Client: What is the starting design, and how does it sit on its target?

Consultant: It is a 92-residue minibinder against 6-carboxy-5,6,7,8-tetrahydropterin synthase from Phycisphaerae. Every structure and binding outcome here is computed, not measured.

Target sequence: MPHYELTLLAEFSAAHQLRLPDGSMEPLHGHNWQVEACIEGSGLAVSGWLADFTVLQPQLDAIVAELHDRHLNEHPAFAHINPTTEHVARHIAERLSVGIAHGLRVGWVRVWETRRCAASYHP

Starting binder: GRVTLLEYGPKRRHPGVRMTVKEEDGKLIVELERDGKTRVAEIEPLLKEYTEDEANFIYILTAMLAEAKSPEKKREYEEELRKQAIRVLRVR

Modelled complex:
């Protein structure tokens, strides 16, 4: 059975401050975060699309806009967990999963904290 | 590379948040529009140039300051900006 993946990109800038294993807090610092979101499915419409990018992109954009120019530690999603790159990826994936059409699923979300460091979440 | 804050600010684009930066008498007037609300912070850079990473963090902090809901958070973010060689002049 053929399997299709659509990849959407987004970005946001945000500051975070991680609690270290010794219980201390690192200094507050910011990143330009890059997001890759993979939407999966097998059923193409008559038009030949798995899904319409102009419908999907605003959904992803709205999710990351809630994080943009924010202190991530103060966002409700991170009230009780460190806003690590892994947890940011999970948050975006969970939010996106709520809004996408049935028949589609979030295959994974990858978040780049820097140009060289990323974490991916696979629901 | 090194950039001025005025040069860097307009290049920060985001579909859900609009930031406008203007210079007036050595001060930067940073206007943030989000969710139908407009907030303004006036800052003074103490250096001519910053790295791009520094400039980005300065603008994140400035946005956080402009939207801060308590005097305690405003003081915290003003202190963070001071560490980045920025003087906060006004938030309105």
């Amino acid at each position: 059975m053929p399997h299709y993946e659509l990849t959407l990109l987004a970005e946001f800038s945000a500051a975070h401050q991680l609690r270290l294993p010794d219980g201390s807090m690192e200094p507050l610092h910011g990143h330009n975060w890059q997001v890759e979101a993979c939407i999966e499915g097998s059923g193409l419409a008559v038009s030949g699309w798995l899904a319409d990018f102009t419908v999907l992109q605003p959904q992803l954009d709205a999710i990351v806009a809630e994080l943009h120019d924010r202190h991530l530690n103060e966002h409700p999603a991170f009230a009780h967990i460190n806003p690590t790159t892994e947890h940011v990826a999970r948050h975006i994936a969970e939010r996106l999963s709520v809004g996408i059409a049935h028949g589609l699923r979030v295959g994974w979300v990858r978040v780049w904290e820097t140009r060289r460091c990323a974490a991916s979440y696979h629901p | 590379g090194r950039v001025t804050l005025l040069e860097y600010g307009p290049k920060r684009r985001h579909p859900g948040v609009r930031m406008t930066v203007k210079e007036e008498d050595g001060k930067l007037i940073v206007e943030l529009e989000r969710d139908g609300k407009t907030r303004v912070a006036e800052i003074e850079p103490l250096l001519k140039e910053y790295t791009e990473d520094e400039a980005n963090f300065i603008y994140i902090l400035t946005a956080m300051l402009a939207e801060a809901k308590s005097p305690e958070k405003k003081r915290e973010y003003e202190e963070e900006l001071r560490k980045q060689a920025i003087r906060v002049l006004r938030v309105r």

The binder's second helix lies across target residues S13 to A15, L28 to N32 and D69 to H71. A loop carrying binder R12 to V17 reaches target E11, F12 and the stretch from D61 to D69. Binder R34, on the second strand, meets that stretch too, while the third helix touches target L28, H71 and E74. Each design is compared with its parent, the best one so far.

Client: If the binder takes R34→Y and M64→Q, what would you anticipate?

Consultant: A large decline in predicted binding. In the parent, R34 hydrogen-bonds to the backbone of target A65 and H68, and M64 rests against target R70 and H71. The variant has no reliable placement, so its contacts are unknown.

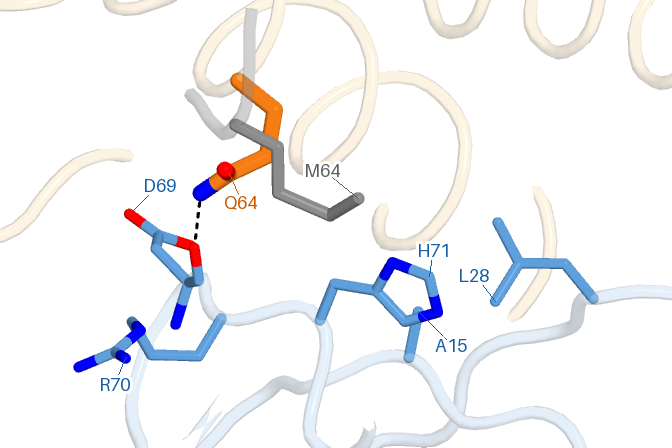
M64→Q near target R70 and H71, with the old side chain gray, the new one orange and target residues blue. Each close-up shows one of several predicted models, with close polar atoms joined by dashes; the text follows the consensus of the predictions, so the two can differ.

Client: Does N56→E with F57→W and E80→K make a stronger binder or a weaker one?

Consultant: A much weaker one, by prediction. E56 hydrogen-bonds to target S13 instead of N32. W57 keeps the phenylalanine's contacts with target L28, H29 and G30 and adds A15, while K80 still touches L28. Binder I60, however, loses target A15 and D69, so the larger ring may be displacing its neighbor.

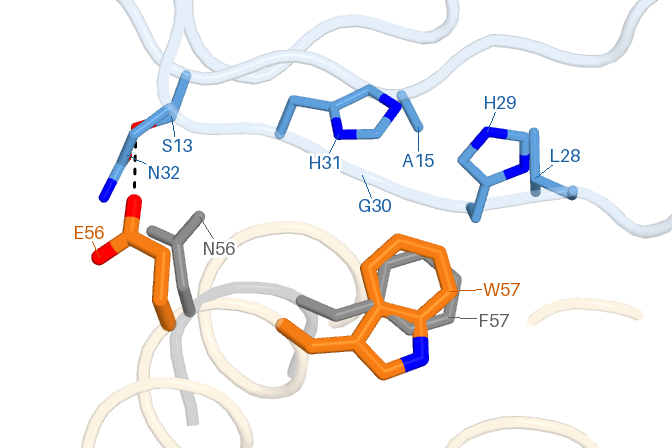
F57→W and N56→E beside target S13, A15 and L28 to N32.

Client: Suppose the parent acquires R34→Q, A63→I and Y77→F. Which way does binding move?

Consultant: Sharply downward, the predictions say, with no dependable bound structure. Glutamine has less reach than R34, isoleucine adds bulk where A63 meets target D69, and phenylalanine lacks the hydroxyl that Y77 offers target E74. Any of these could contribute.

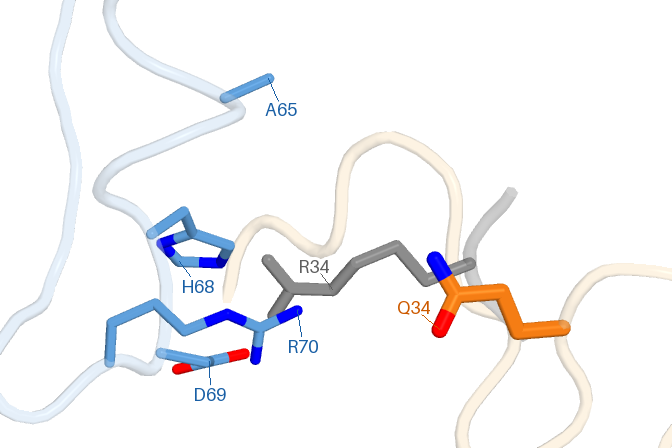
R34→Q near target A65 and H68 to R70.

Client: How would binding shift with E67→P and K73→I?

Consultant: It is predicted to weaken greatly. The salt bridges from E67 to target R70 and from K73 to target E74 both vanish. P67 makes no lasting contact, and I73 only grazes E74. Proline may also distort the second helix.

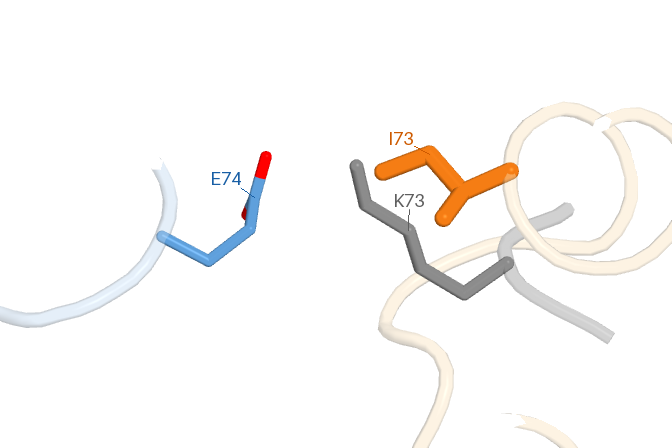
K73→I beside target E74.

Client: Do R12→K, F57→R and Y77→R damage the interface?

Consultant: Yes, predicted binding suffers badly, and no credible complex emerges. Lysine could in principle keep R12's salt bridge to target D69. The other edits put charges where aromatic rings cover target L28 to G30 and H71, which seems the likelier trouble.

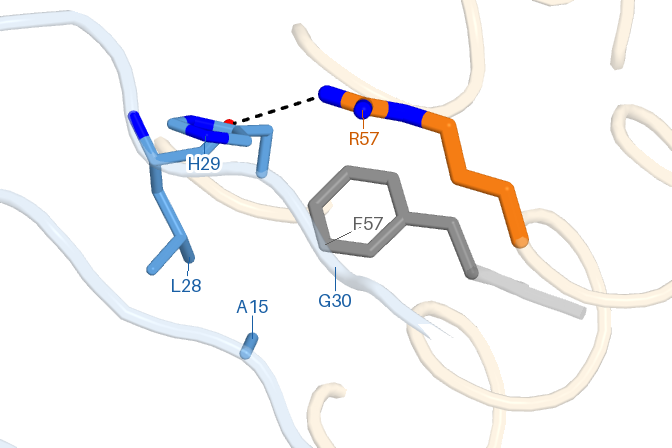
F57→R near target A15, L28, H29 and G30.

Client: What would you expect from L61→I and Y77→N?

Consultant: A steep predicted decline, with the binder's position left uncertain. L61 only brushes target L28, whereas Y77 lies against target H71 and hydrogen-bonds to E74. Asparagine is probably too short to do both, though the branched isoleucine could also disturb its helix.

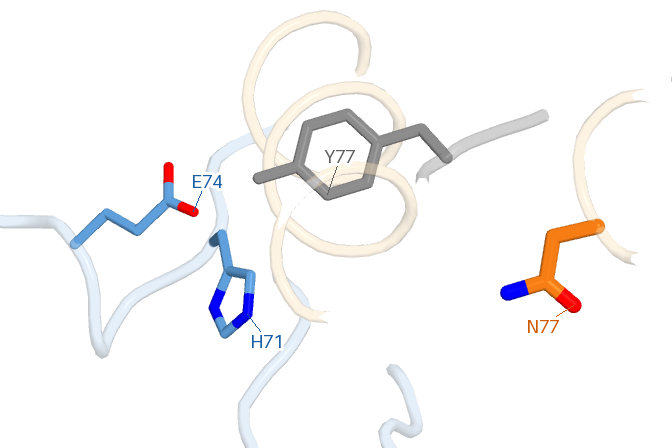
Y77→N near target H71 and E74, with the variant laid onto the parent's pose.

Client: Is a design with R34→Y and E67→D stronger or weaker?

Consultant: Far weaker in the predictions, and it finds no convincing fit. Tyrosine cannot reproduce arginine's array of hydrogen-bond donors facing the target backbone. Aspartate keeps E67's charge but has less reach toward target R70.

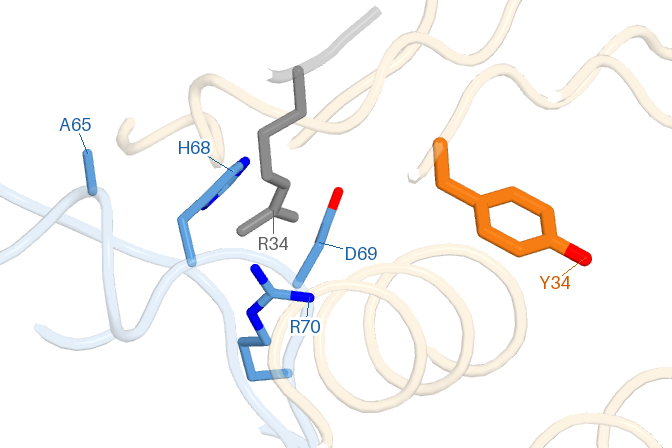
R34→Y near target A65 and H68 to R70, overlaid on the parent's pose.

Client: Where does binding go with R34→N, N56→I and F57→Y?

Consultant: Far down, as modelled, with no trustworthy placement. Position 34 is shortened, isoleucine cannot make N56's hydrogen bond to target N32, and tyrosine adds a hydroxyl to the ring covering target L28 to G30. Their effects can't be separated.

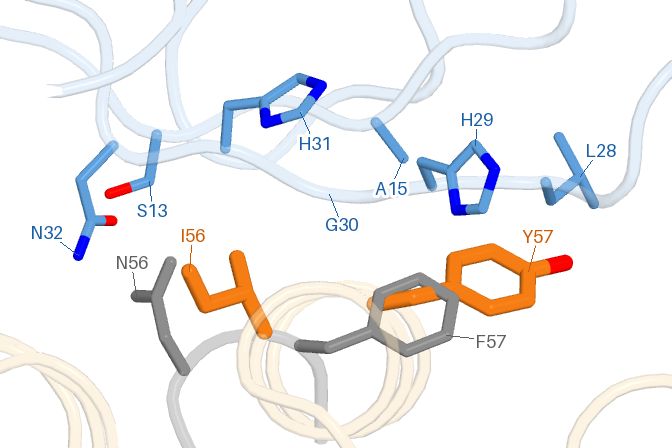
F57→Y and N56→I beside target S13, A15 and L28 to N32.

Client: How would R12→F, M19→I and E80→H shift things?

Consultant: Binding is expected to weaken severely, and the complex is unresolved. Phenylalanine cannot replace R12's salt bridge to target D69, a plausible cost. In the parent, M19 scarcely reaches D69, and E80 leans on target L28.

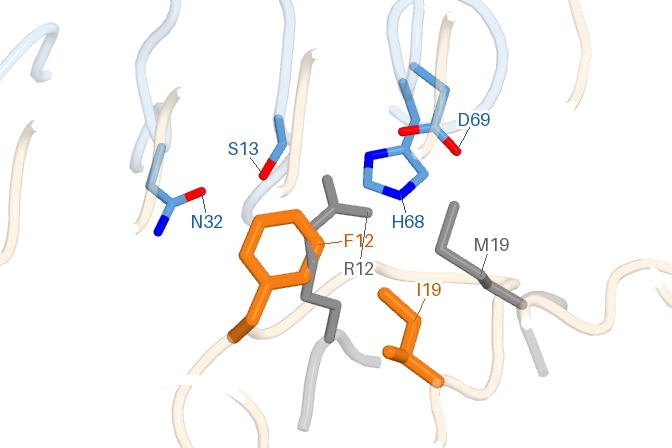
R12→F and M19→I near target S13, N32, H68 and D69.

Client: Would H14→M with F57→A harm the interface?

Consultant: Yes, predicted binding drops heavily, leaving no reliable arrangement. H14 hydrogen-bonds to the backbone of target E11 and nestles against F12, V64, A65 and H68. Methionine cannot donate that bond, and alanine strips away the ring covering target L28 to G30.

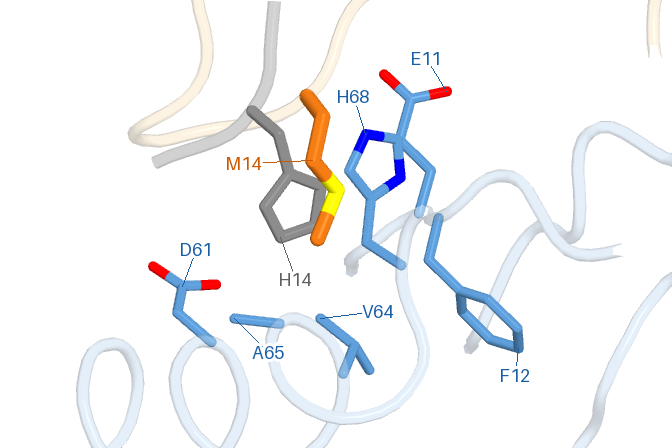
H14→M among target E11, F12, D61, V64, A65 and H68.

Client: What do you anticipate from H14→N and I60→N?

Consultant: A large predicted decline, without a dependable bound structure. I60 sits against target S13, A14, A15 and D69, so a polar amide there may give up useful hydrophobic contact. The shorter side chain at 14 could also matter.

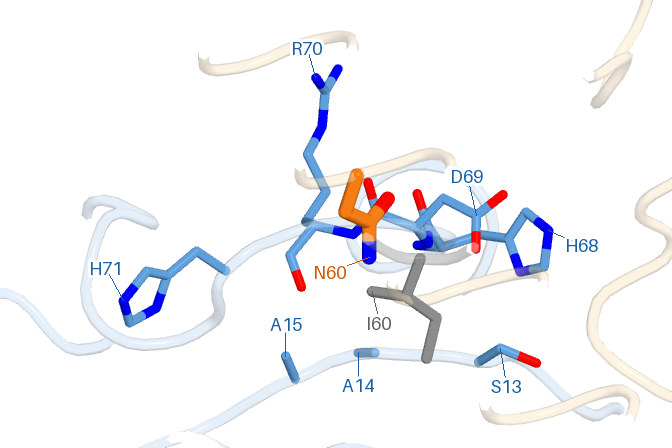
I60→N near target S13 to A15 and H68 to H71, with the variant placed in the parent's pose.

Client: Does H14→D with E76→R give a stronger binder or a weaker one?

Consultant: A stronger one, by prediction, and it becomes the parent with both edits. D14 gives up the histidine's contacts and hydrogen-bonds to target H68, despite lying near the negative D69. Binder P15 moves from target D61 onto F12 and V64, and binder R13 now meets E11. Meanwhile R76 removes a like-charge pairing with target E74 and hydrogen-bonds to Q17. The gain could come from the resettled loop, the charge reversal or both.

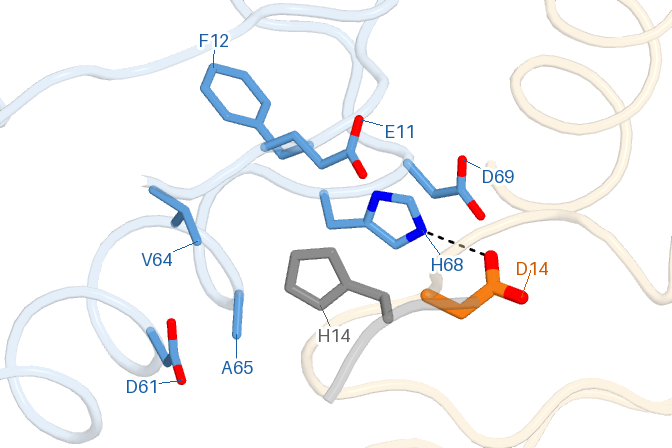
H14→D among target E11, F12, D61, V64, A65, H68 and D69.

Client: If this parent acquires R12→Y and R34→D, which way does binding move?

Consultant: Steeply downward, in the model. Neither new residue holds a steady contact, so R12's salt bridge to target D69 and R34's bond to the H68 backbone are gone. Binder D14 also loses target H68, and P15 loses V64, suggesting that one or both arginines help seat the loop.

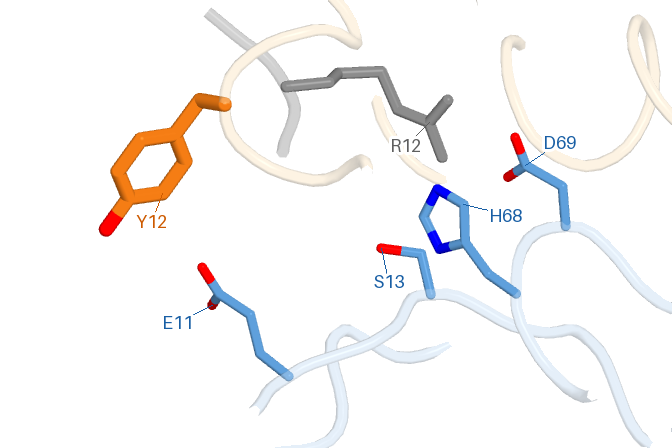
R12→Y near target E11, S13, H68 and D69.

Client: How would binding shift with E67→Q, R76→K and E80→Q?

Consultant: It is predicted to weaken greatly, with no credible placement. Glutamine at 67 cannot form the salt bridge to target R70, and lysine may miss R76's bond to target Q17. E80's contact with target L28 offers little explanation.

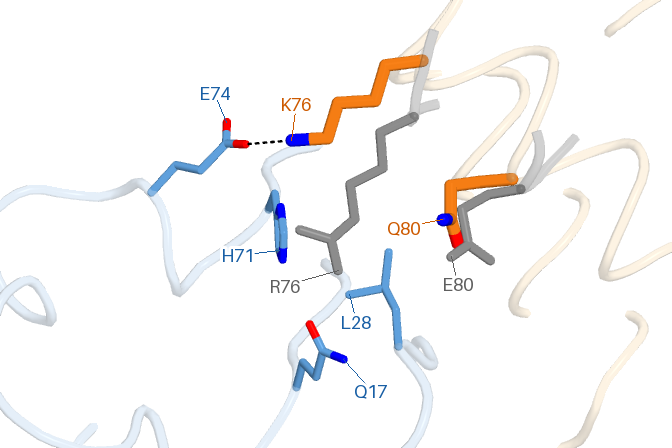
R76→K and E80→Q near target Q17, L28, H71 and E74.

Client: Do Y59→Q and A63→I hurt the interface?

Consultant: Yes, computed binding suffers severely, and the binder's position is uncertain. A63 sits against target D69, which Y59 only skims. Both designs containing A63→I fare badly, so space may be tight there, though neither tests it alone.

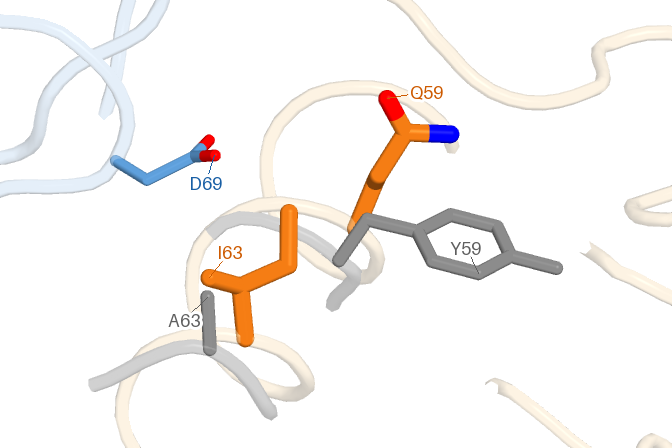
A63→I and Y59→Q beside target D69.

Client: What outcome would you expect from P15→K and E67→D?

Consultant: A predicted decline. K15 gains a salt bridge to target E11 and still touches H68, but abandons the proline's contacts with F12, V64 and A65. Binder D14 loses its bond to H68, and D67 hardly reaches target R70. The new salt bridge apparently doesn't repay those losses.

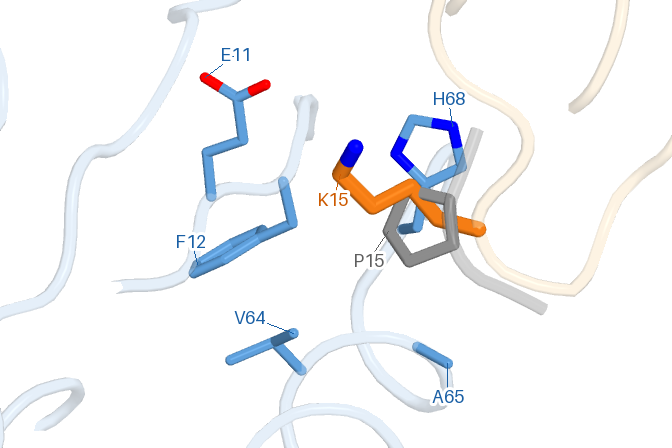
P15→K among target E11, F12, V64, A65 and H68.

Client: Is the D14→E and I60→K design stronger or weaker?

Consultant: Much weaker, as predicted, with no convincing complex. Glutamate lengthens the side chain that bonds to target H68, and lysine brings charge against target S13 to A15. As with asparagine at 60, lost hydrophobic contact is a plausible cause.

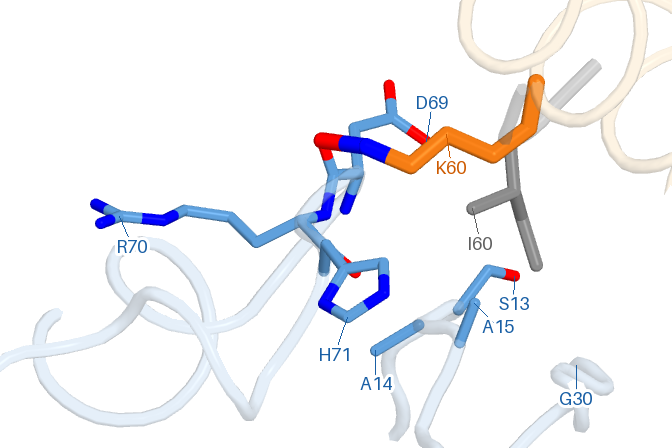
I60→K near target S13 to A15, G30 and D69 to H71.

Client: With T4→S, R13→K and P71→E, which direction does binding take?

Consultant: Upward, by prediction, and all three edits carry forward. K13 keeps the arginine's contact and salt bridge with target E11, while binder positions 4 and 71 have no steady target contact before or after. Binder M64 gains target A15, and N56 loses its bond to N32. These small differences don't clearly explain the gain.

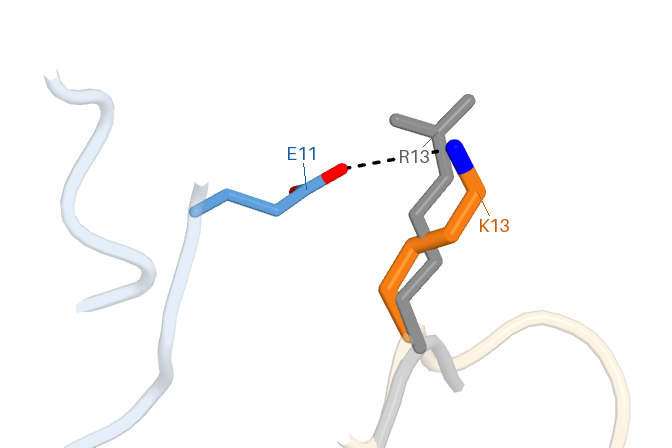
R13→K beside target E11.

Client: Which design is best overall?

Consultant: That one, which carries T4→S, R13→K, H14→D, P71→E and E76→R. It is predicted to bind better than the start, and its interface is modelled with confidence.

Final binder: GRVSLLEYGPKRKDPGVRMTVKEEDGKLIVELERDGKTRVAEIEPLLKEYTEDEANFIYILTAMLAEAKSEEKKRRYEEELRKQAIRVLRVR

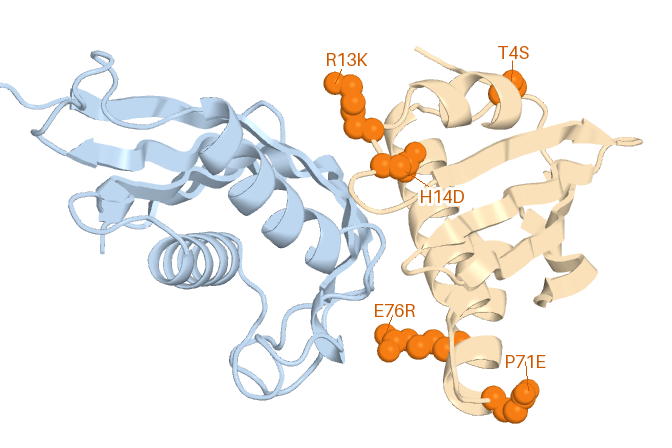
The whole final complex, with the target pale blue, the binder pale orange and the side chains that differ from the start as orange spheres.

Client: So what does this target want from a binder?

Consultant: Every design combines edits, so preferences at single positions are inferences. The predictions favor a hydrophobic center on the binder's second helix: F57 over target L28 to G30, I60 against S13 to A15, M64 against R70 and H71, and a small A63 beside D69.

Around it, they favor complementary charges with enough reach: binder R12 to target D69, K13 to E11, E67 to R70 and K73 to E74. Binder R34 donates a hydrogen bond to the backbone of target H68, R76 bonds to Q17, and the aromatic Y77 bonds to H71. In the loop, they favor a short D14 bonding to target H68, with P15 resting on F12, V64 and A65.

They disfavor polar or charged residues at binder position 60, extra bulk at 63, and shortening or neutralizing E67. Every design that replaces R12, R34, F57 or Y77 is predicted to bind far worse, even when the substitute is chemically similar.